# Antibody Fv designs against mycobacterial Cu-Zn superoxide dismutase

Target, Mycobacterium superoxide dismutase [Cu-Zn]: MPGAQGLTTQLRAPDGTEVATAKFEFGNGFATVTIVTTGTGHLTPGFHGVHIHQAGKCEPNSVAPSGGAPGDFLSAGGHFQVPGRAKAGQSSGDLTSLQVRGDGSGTLVTTTDAFTMDDLVSGEKTAIIIHAGADNFANIPADRYNQANGTPGPDQTTLTTGDAGKRVACGVIGSG

Starting Fv, numbered sequentially along each chain: VH: EVQLQQSGPELVQPGASVKISCKTSGYTFTDSDIHWVKQSHGKSLEWIGGINPYNGKTSYKQSFKDKATLTVDKSSSTAYMELNSLTSEDSAVYYCATSPYEYWGQGTLVTVSA VL: DILLTQSPAILSVSPGERVSFSCRASQSIIFFLHWFQQRINGSPRLLIEYADELKSGIPSRFSGSGSGTDFTLTINSVESEDIADYYCQQTRGIVTTFGSGTKLEIK

Computed backbone of the complex, before any changes:
């Protein structure tokens, strides 16, 4: 595709129903990510965490690479991290959250230089996932907050996922 | 190779029904919705409706809601469209296509003779 | 329903010329615009999806541009095999719609 620098994927619920479409455009040293809802009734009003995940799979009722109980889109694995880059509480695949309006619709346009097109489509590819709840980005100051067990700062779930909850919609990012 | 193979041409009487098949191969049938599109002679394409083969849910353009019935058979990876109460206005080529509309069947000509 | 208006109805050009096809939507469809080629007696063939994404196997002389309501399909250097009707399609609305088409003729 000489001259074309976009990737687009449809994000679908576990039953195959369309939820949103995400378009990735690359240029000027960064990616522009546009996510548009394509239906209503699938996402509650409010903020929804949006992440790129490490494997290009969107399988309902699947098992995570680390094992455990089945769940929707778990075989996509954890949040995507570009190999060889250091991270401190955030992954390359952590994006701005999608805000869903009262009518069930939303549009997000965000930019990031955390990955390139090749990072997303190489190897096992990647998946973009919308989560049920808000992403807190692990911004939980350890000097002001303790976990219920007394430990300062965010728990491991918050550190690794932003505590955004279940995976509601998934689309494989890749050439096709 | 992804293929959508449609059933052959139909010549039918007014008032009759016809059932068109669309047999798919080369991909996992439940991974993509199947859409049906009408093309009257010398005219553009008109969407009829679509079906989610995973759960059987359908959607229809309002003008086709009482005309067309979409079904699937997962065991044979085949989608079907039944058109009822045929009139001369139903004479057209009918296509099945994947979602997104990357793969199309070869078309099925339906001719409704007076 | 979202109306797609294609212009012109007929394009007649010589081999090697650059041509552009216009598609205008009655309301914003963002990037949900796709381009198809249909040769005589053939099925529609997807050329460009989501305004500007060239499908695998489509010659690089084809390109798409635009967003919102105004979209363009371009063939940089027309070849005789490009004789066909060209349609735009929008998938933003619940009901997908197609333009009326532009016929490309090669002299």

All structures and outcomes described here were predicted computationally and have not been verified by measurement.

(1) The first design changed light Phe31, which rested against target Thr21, Lys23, Thr34 and Val36, to tyrosine. Phe31Tyr was predicted to diminish binding sharply relative to the starting Fv, which remained the current lead. No reliable pose emerged, but the added hydroxyl may have been hard to accommodate against these target strands.

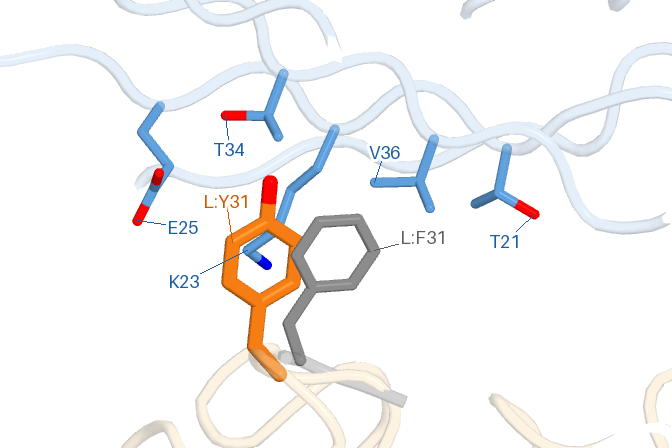
Light Phe31Tyr overlaid on the earlier pose, with the old side chain gray, the new one orange, and target Thr21, Lys23, Thr34 and Val36 blue. Here and below, any dashes link polar atoms that lie close in one sampled model; some don't hold up in repeat predictions, and the text doesn't count them.

(2) Light Arg92Asn replaced a CDR-L3 residue that hydrogen-bonded to the backbone of target Thr37. The design was far inferior by the score and could not be placed with confidence. Asparagine can also donate hydrogen bonds, but it was probably too short to reach the same partner.

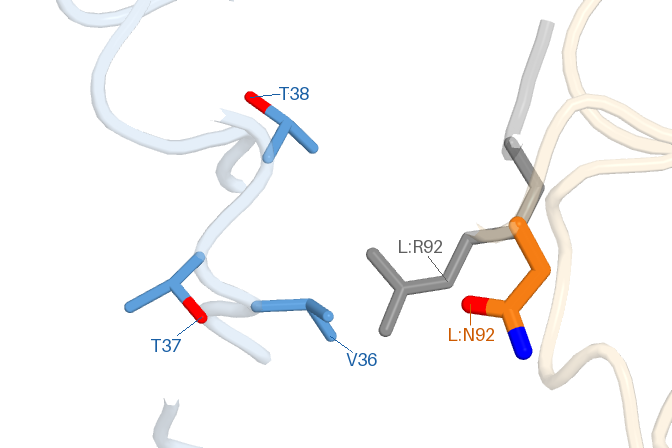
Light Arg92Asn beside target Val36, Thr37 and Thr38.

(3) Light Asp52Tyr altered a CDR-L2 aspartate that formed a salt bridge with target Lys23 while lying near the like charge of target Glu25. The change was predicted to boost binding, and this design became the current lead. Tyrosine packed against both residues and hydrogen-bonded to Glu25. Replacing repulsion with these interactions apparently outweighed the loss of the salt bridge, and of the packing of light Phe31 on target Thr21 and light Phe32 on target Thr38.

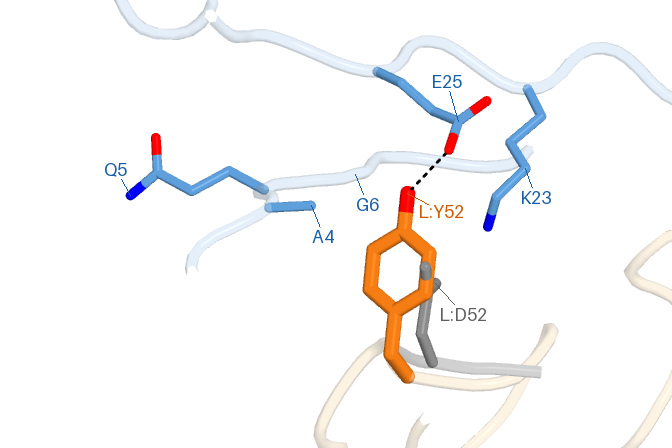
Light Asp52Tyr with target Lys23 and Glu25.

(4) With light Tyr52 carried forward, light Tyr50Val replaced a ring that lay against target Thr8 and Thr21. The old residue also made a backbone hydrogen bond to target Lys23. This design was predicted to bind much worse than the current lead. Its pose was uncertain, but the small valine probably could not cover the same surface.

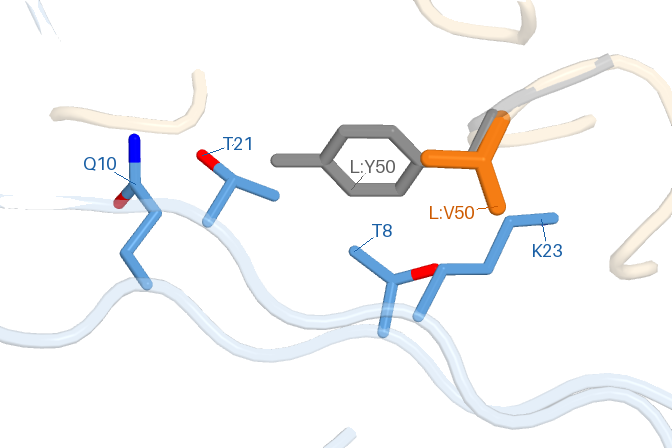
Light Tyr50Val superimposed on the earlier pose, near target Thr8, Thr21 and Lys23.

(5) Light Phe31Tyr was tried again, now in the current lead, where the phenylalanine contacted target Lys23 and Thr34. By the score it was again greatly inferior, and it gave no dependable pose. The apparent intolerance of a hydroxyl thus held with either aspartate or tyrosine at light position 52.

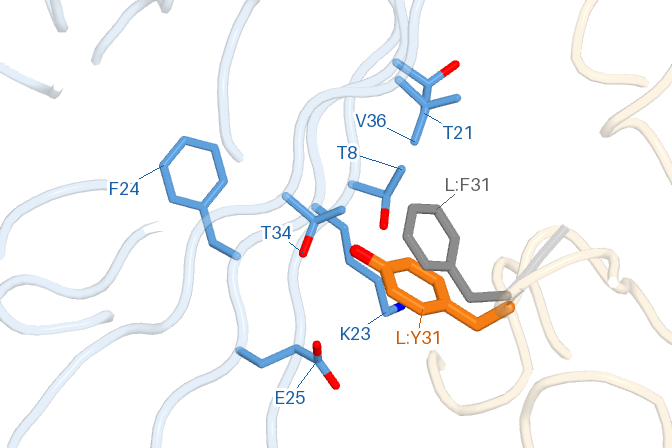
Light Phe31Tyr laid over the earlier pose, among target Lys23, Glu25, Thr34 and Val36.

(6) Light Tyr52Phe removed the hydroxyl from the residue that packed against target Lys23 and Glu25 and hydrogen-bonded to the latter. The change was predicted to diminish binding greatly. Phenylalanine kept the packing and also reached target Ala4, but lost the hydrogen bond, suggesting that a ring alone was insufficient. Heavy Asp33 also came near the like charge of target Glu18, which may have added to the penalty.

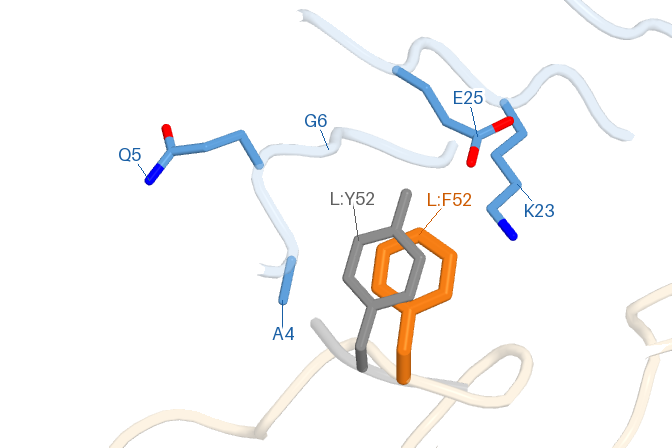
Light Tyr52Phe alongside target Ala4, Lys23 and Glu25.

(7) Light Tyr50Ile put a branched aliphatic side chain in place of the ring covering target Thr8 and Thr21. The design was far inferior to the current lead by the score, with no trustworthy placement. Isoleucine is larger than valine, but presumably still could not substitute for a broad, flat ring.

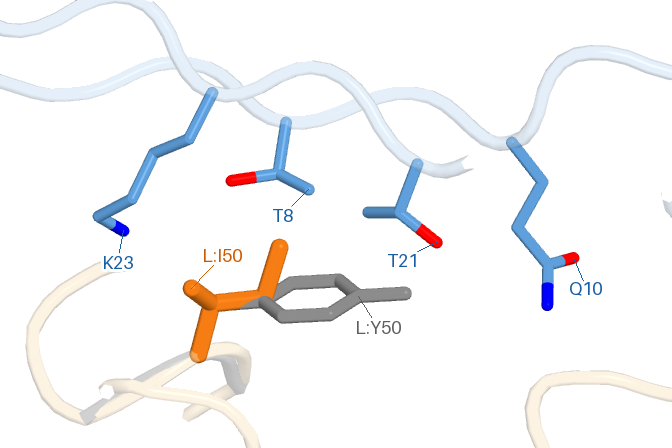
Light Tyr50Ile overlaid on the earlier pose, with target Thr8, Thr21 and Lys23.

(8) Light Phe31Glu introduced a negative charge where the ring had met target Lys23 and Thr34. This design was predicted to bind far worse, and its contacts could not be assigned. Although glutamate could in principle pair with lysine, this result and those for tyrosine suggested a preference for nonpolar packing here.

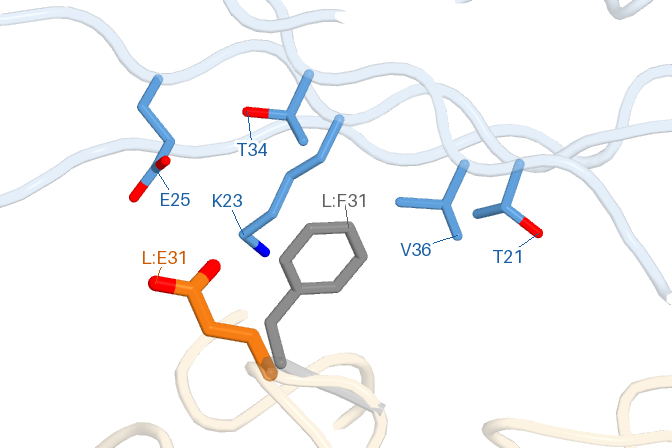
Light Phe31Glu mapped onto the earlier pose, beside target Lys23, Glu25 and Thr34.

(9) Light Tyr50Pro changed the residue that contacted target Thr8 and Thr21 and made a backbone hydrogen bond to target Lys23. Proline was predicted to diminish binding severely, and no convincing complex was obtained. Besides removing the aromatic surface, it may have distorted CDR-L2 by restricting the backbone.

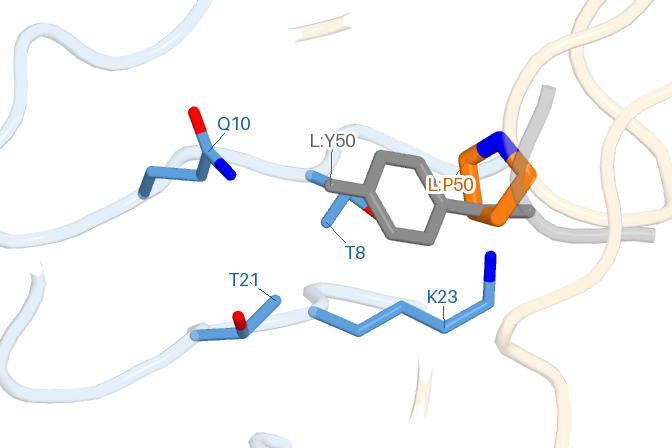
Light Tyr50Pro superimposed on the earlier pose, with target Thr8, Thr21 and Lys23.

(10) Light Glu53Thr replaced a glutamate that lay against target Gly6 and Leu7, hydrogen-bonded to Thr8 and formed a salt bridge with Lys23. The design was much inferior by the score. Its binding geometry was unresolved, but a short, neutral threonine was unlikely to span these partners and could not form the salt bridge.

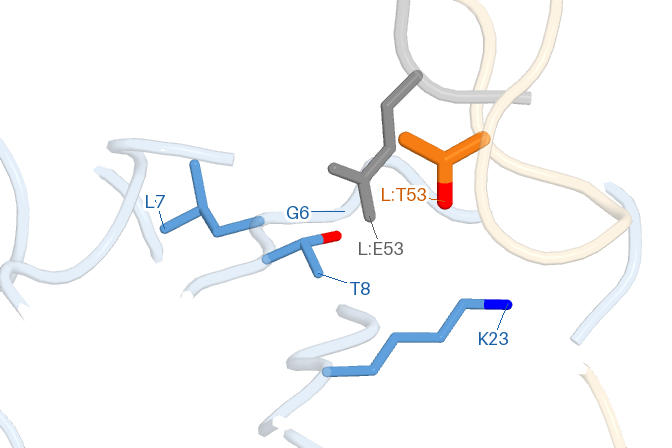
Light Glu53Thr near target Gly6, Leu7, Thr8 and Lys23.

(11) Heavy Asp33Asn neutralized a CDR-H1 residue that only grazed target Arg12. The design was predicted to bind worse than the current lead. Asparagine made marginal contact with target Arg12 and Glu18, and light Phe32 regained its packing on target Thr38. These contacts did not explain the result, although a longer-range attraction to Arg12 may have been lost.

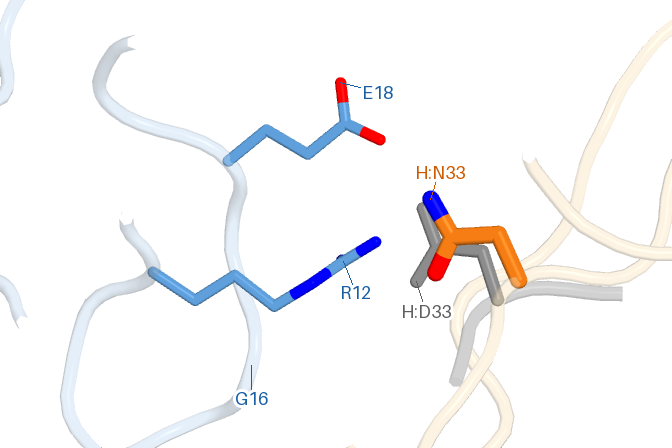
Heavy Asp33Asn with target Arg12, Gly16 and Glu18.

(12) Light Tyr52Glu substituted an acid for the ring that rested on target Lys23 and Glu25 and hydrogen-bonded to Glu25. By the score, the result was far inferior. The new glutamate formed a salt bridge with Lys23 but sat near the negative Glu25, as the original aspartate had. Meanwhile, light Glu53 lost its own bridge to Lys23 and its packing on target Leu7, suggesting that the adjacent acids competed for one lysine.

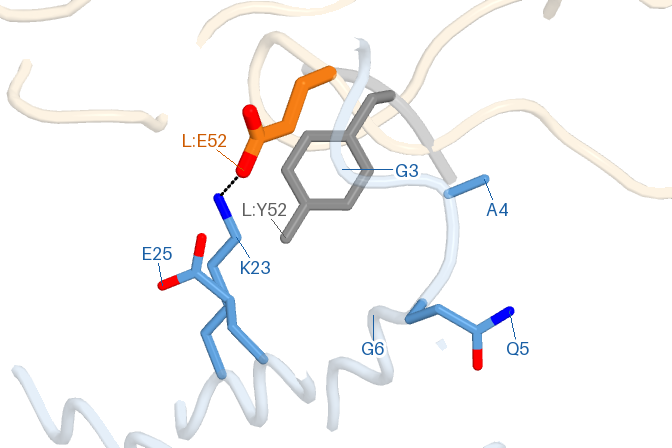
Light Tyr52Glu beside target Gly6, Lys23 and Glu25.

(13) Light Tyr50Leu exchanged the ring over target Thr8 and Thr21 for a side chain that branches farther from the backbone than valine or isoleucine. It was predicted to bind much worse and yielded no reliable pose. Hydrophobicity alone therefore seemed inadequate, although none of the changes here separated the role of the tyrosine ring from that of its hydroxyl.

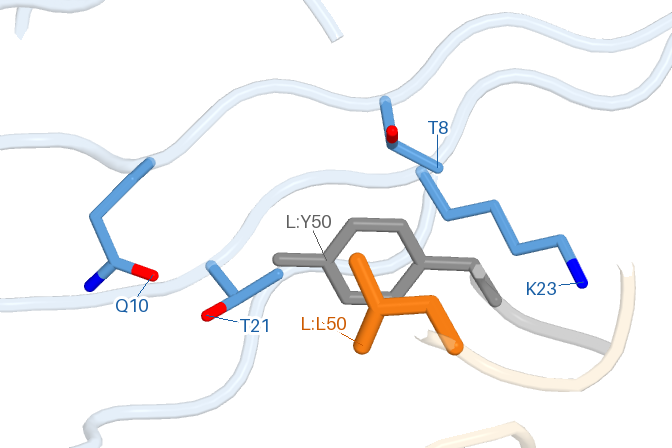
Light Tyr50Leu laid over the earlier pose, near target Thr8, Thr21 and Lys23.

(14) Heavy Tyr54Arg changed a CDR-H2 residue that leaned against target Asp15. Arginine was predicted to boost binding, and the design became the current lead. It preserved the packing on Asp15 and added a hydrogen bond to the backbone of target Pro14. That bond was the likely source of the gain, perhaps helped by positive charge near Asp15, although no salt bridge between the two was modelled.

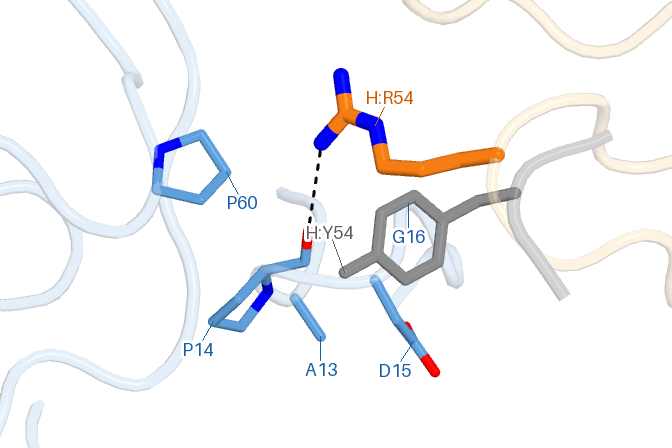
Heavy Tyr54Arg with target Pro14, Asp15 and Gly16.

The best design overall, light Asp52Tyr/heavy Tyr54Arg, was predicted to bind better than the starting Fv and had a confidently modelled interface.

Final Fv: VH: EVQLQQSGPELVQPGASVKISCKTSGYTFTDSDIHWVKQSHGKSLEWIGGINPRNGKTSYKQSFKDKATLTVDKSSSTAYMELNSLTSEDSAVYYCATSPYEYWGQGTLVTVSA VL: DILLTQSPAILSVSPGERVSFSCRASQSIIFFLHWFQQRINGSPRLLIEYAYELKSGIPSRFSGSGSGTDFTLTINSVESEDIADYYCQQTRGIVTTFGSGTKLEIK

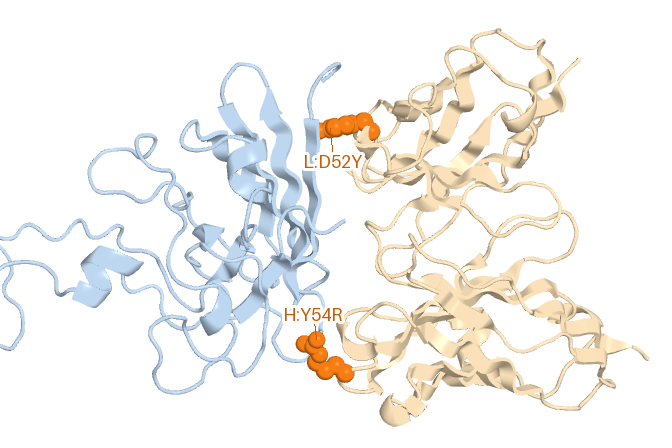
The final complex, with the target pale blue, the binder pale orange, and the side chains from light Asp52Tyr/heavy Tyr54Arg as orange spheres.

Taken together, the predictions favored a largely aromatic light-chain surface on the target strands around Lys23. They preferred nonpolar phenylalanine at light position 31, tyrosine at 50 over target Thr8 and Thr21, tyrosine at 52 to hydrogen-bond with target Glu25, and glutamate at 53 to pair with Lys23. Light Arg92 appeared to supply the reach to the backbone of target Thr37. Light Ile30 and Phe32 covered target Val36 but were not varied.

On the heavy chain, the predictions favored arginine at position 54, against the target loop containing Pro14 and Asp15, and aspartate at 33, which formed a salt bridge with target Arg12 in the final model. Heavy Asn52 and Asn55, both untested, hydrogen-bonded to Asp15. The predictions argued against added polarity at light 31, aliphatic residues or proline at light 50, an acid or a ring without its hydroxyl at light 52, short neutral residues at light 53 and 92, and removal of the charge at heavy 33.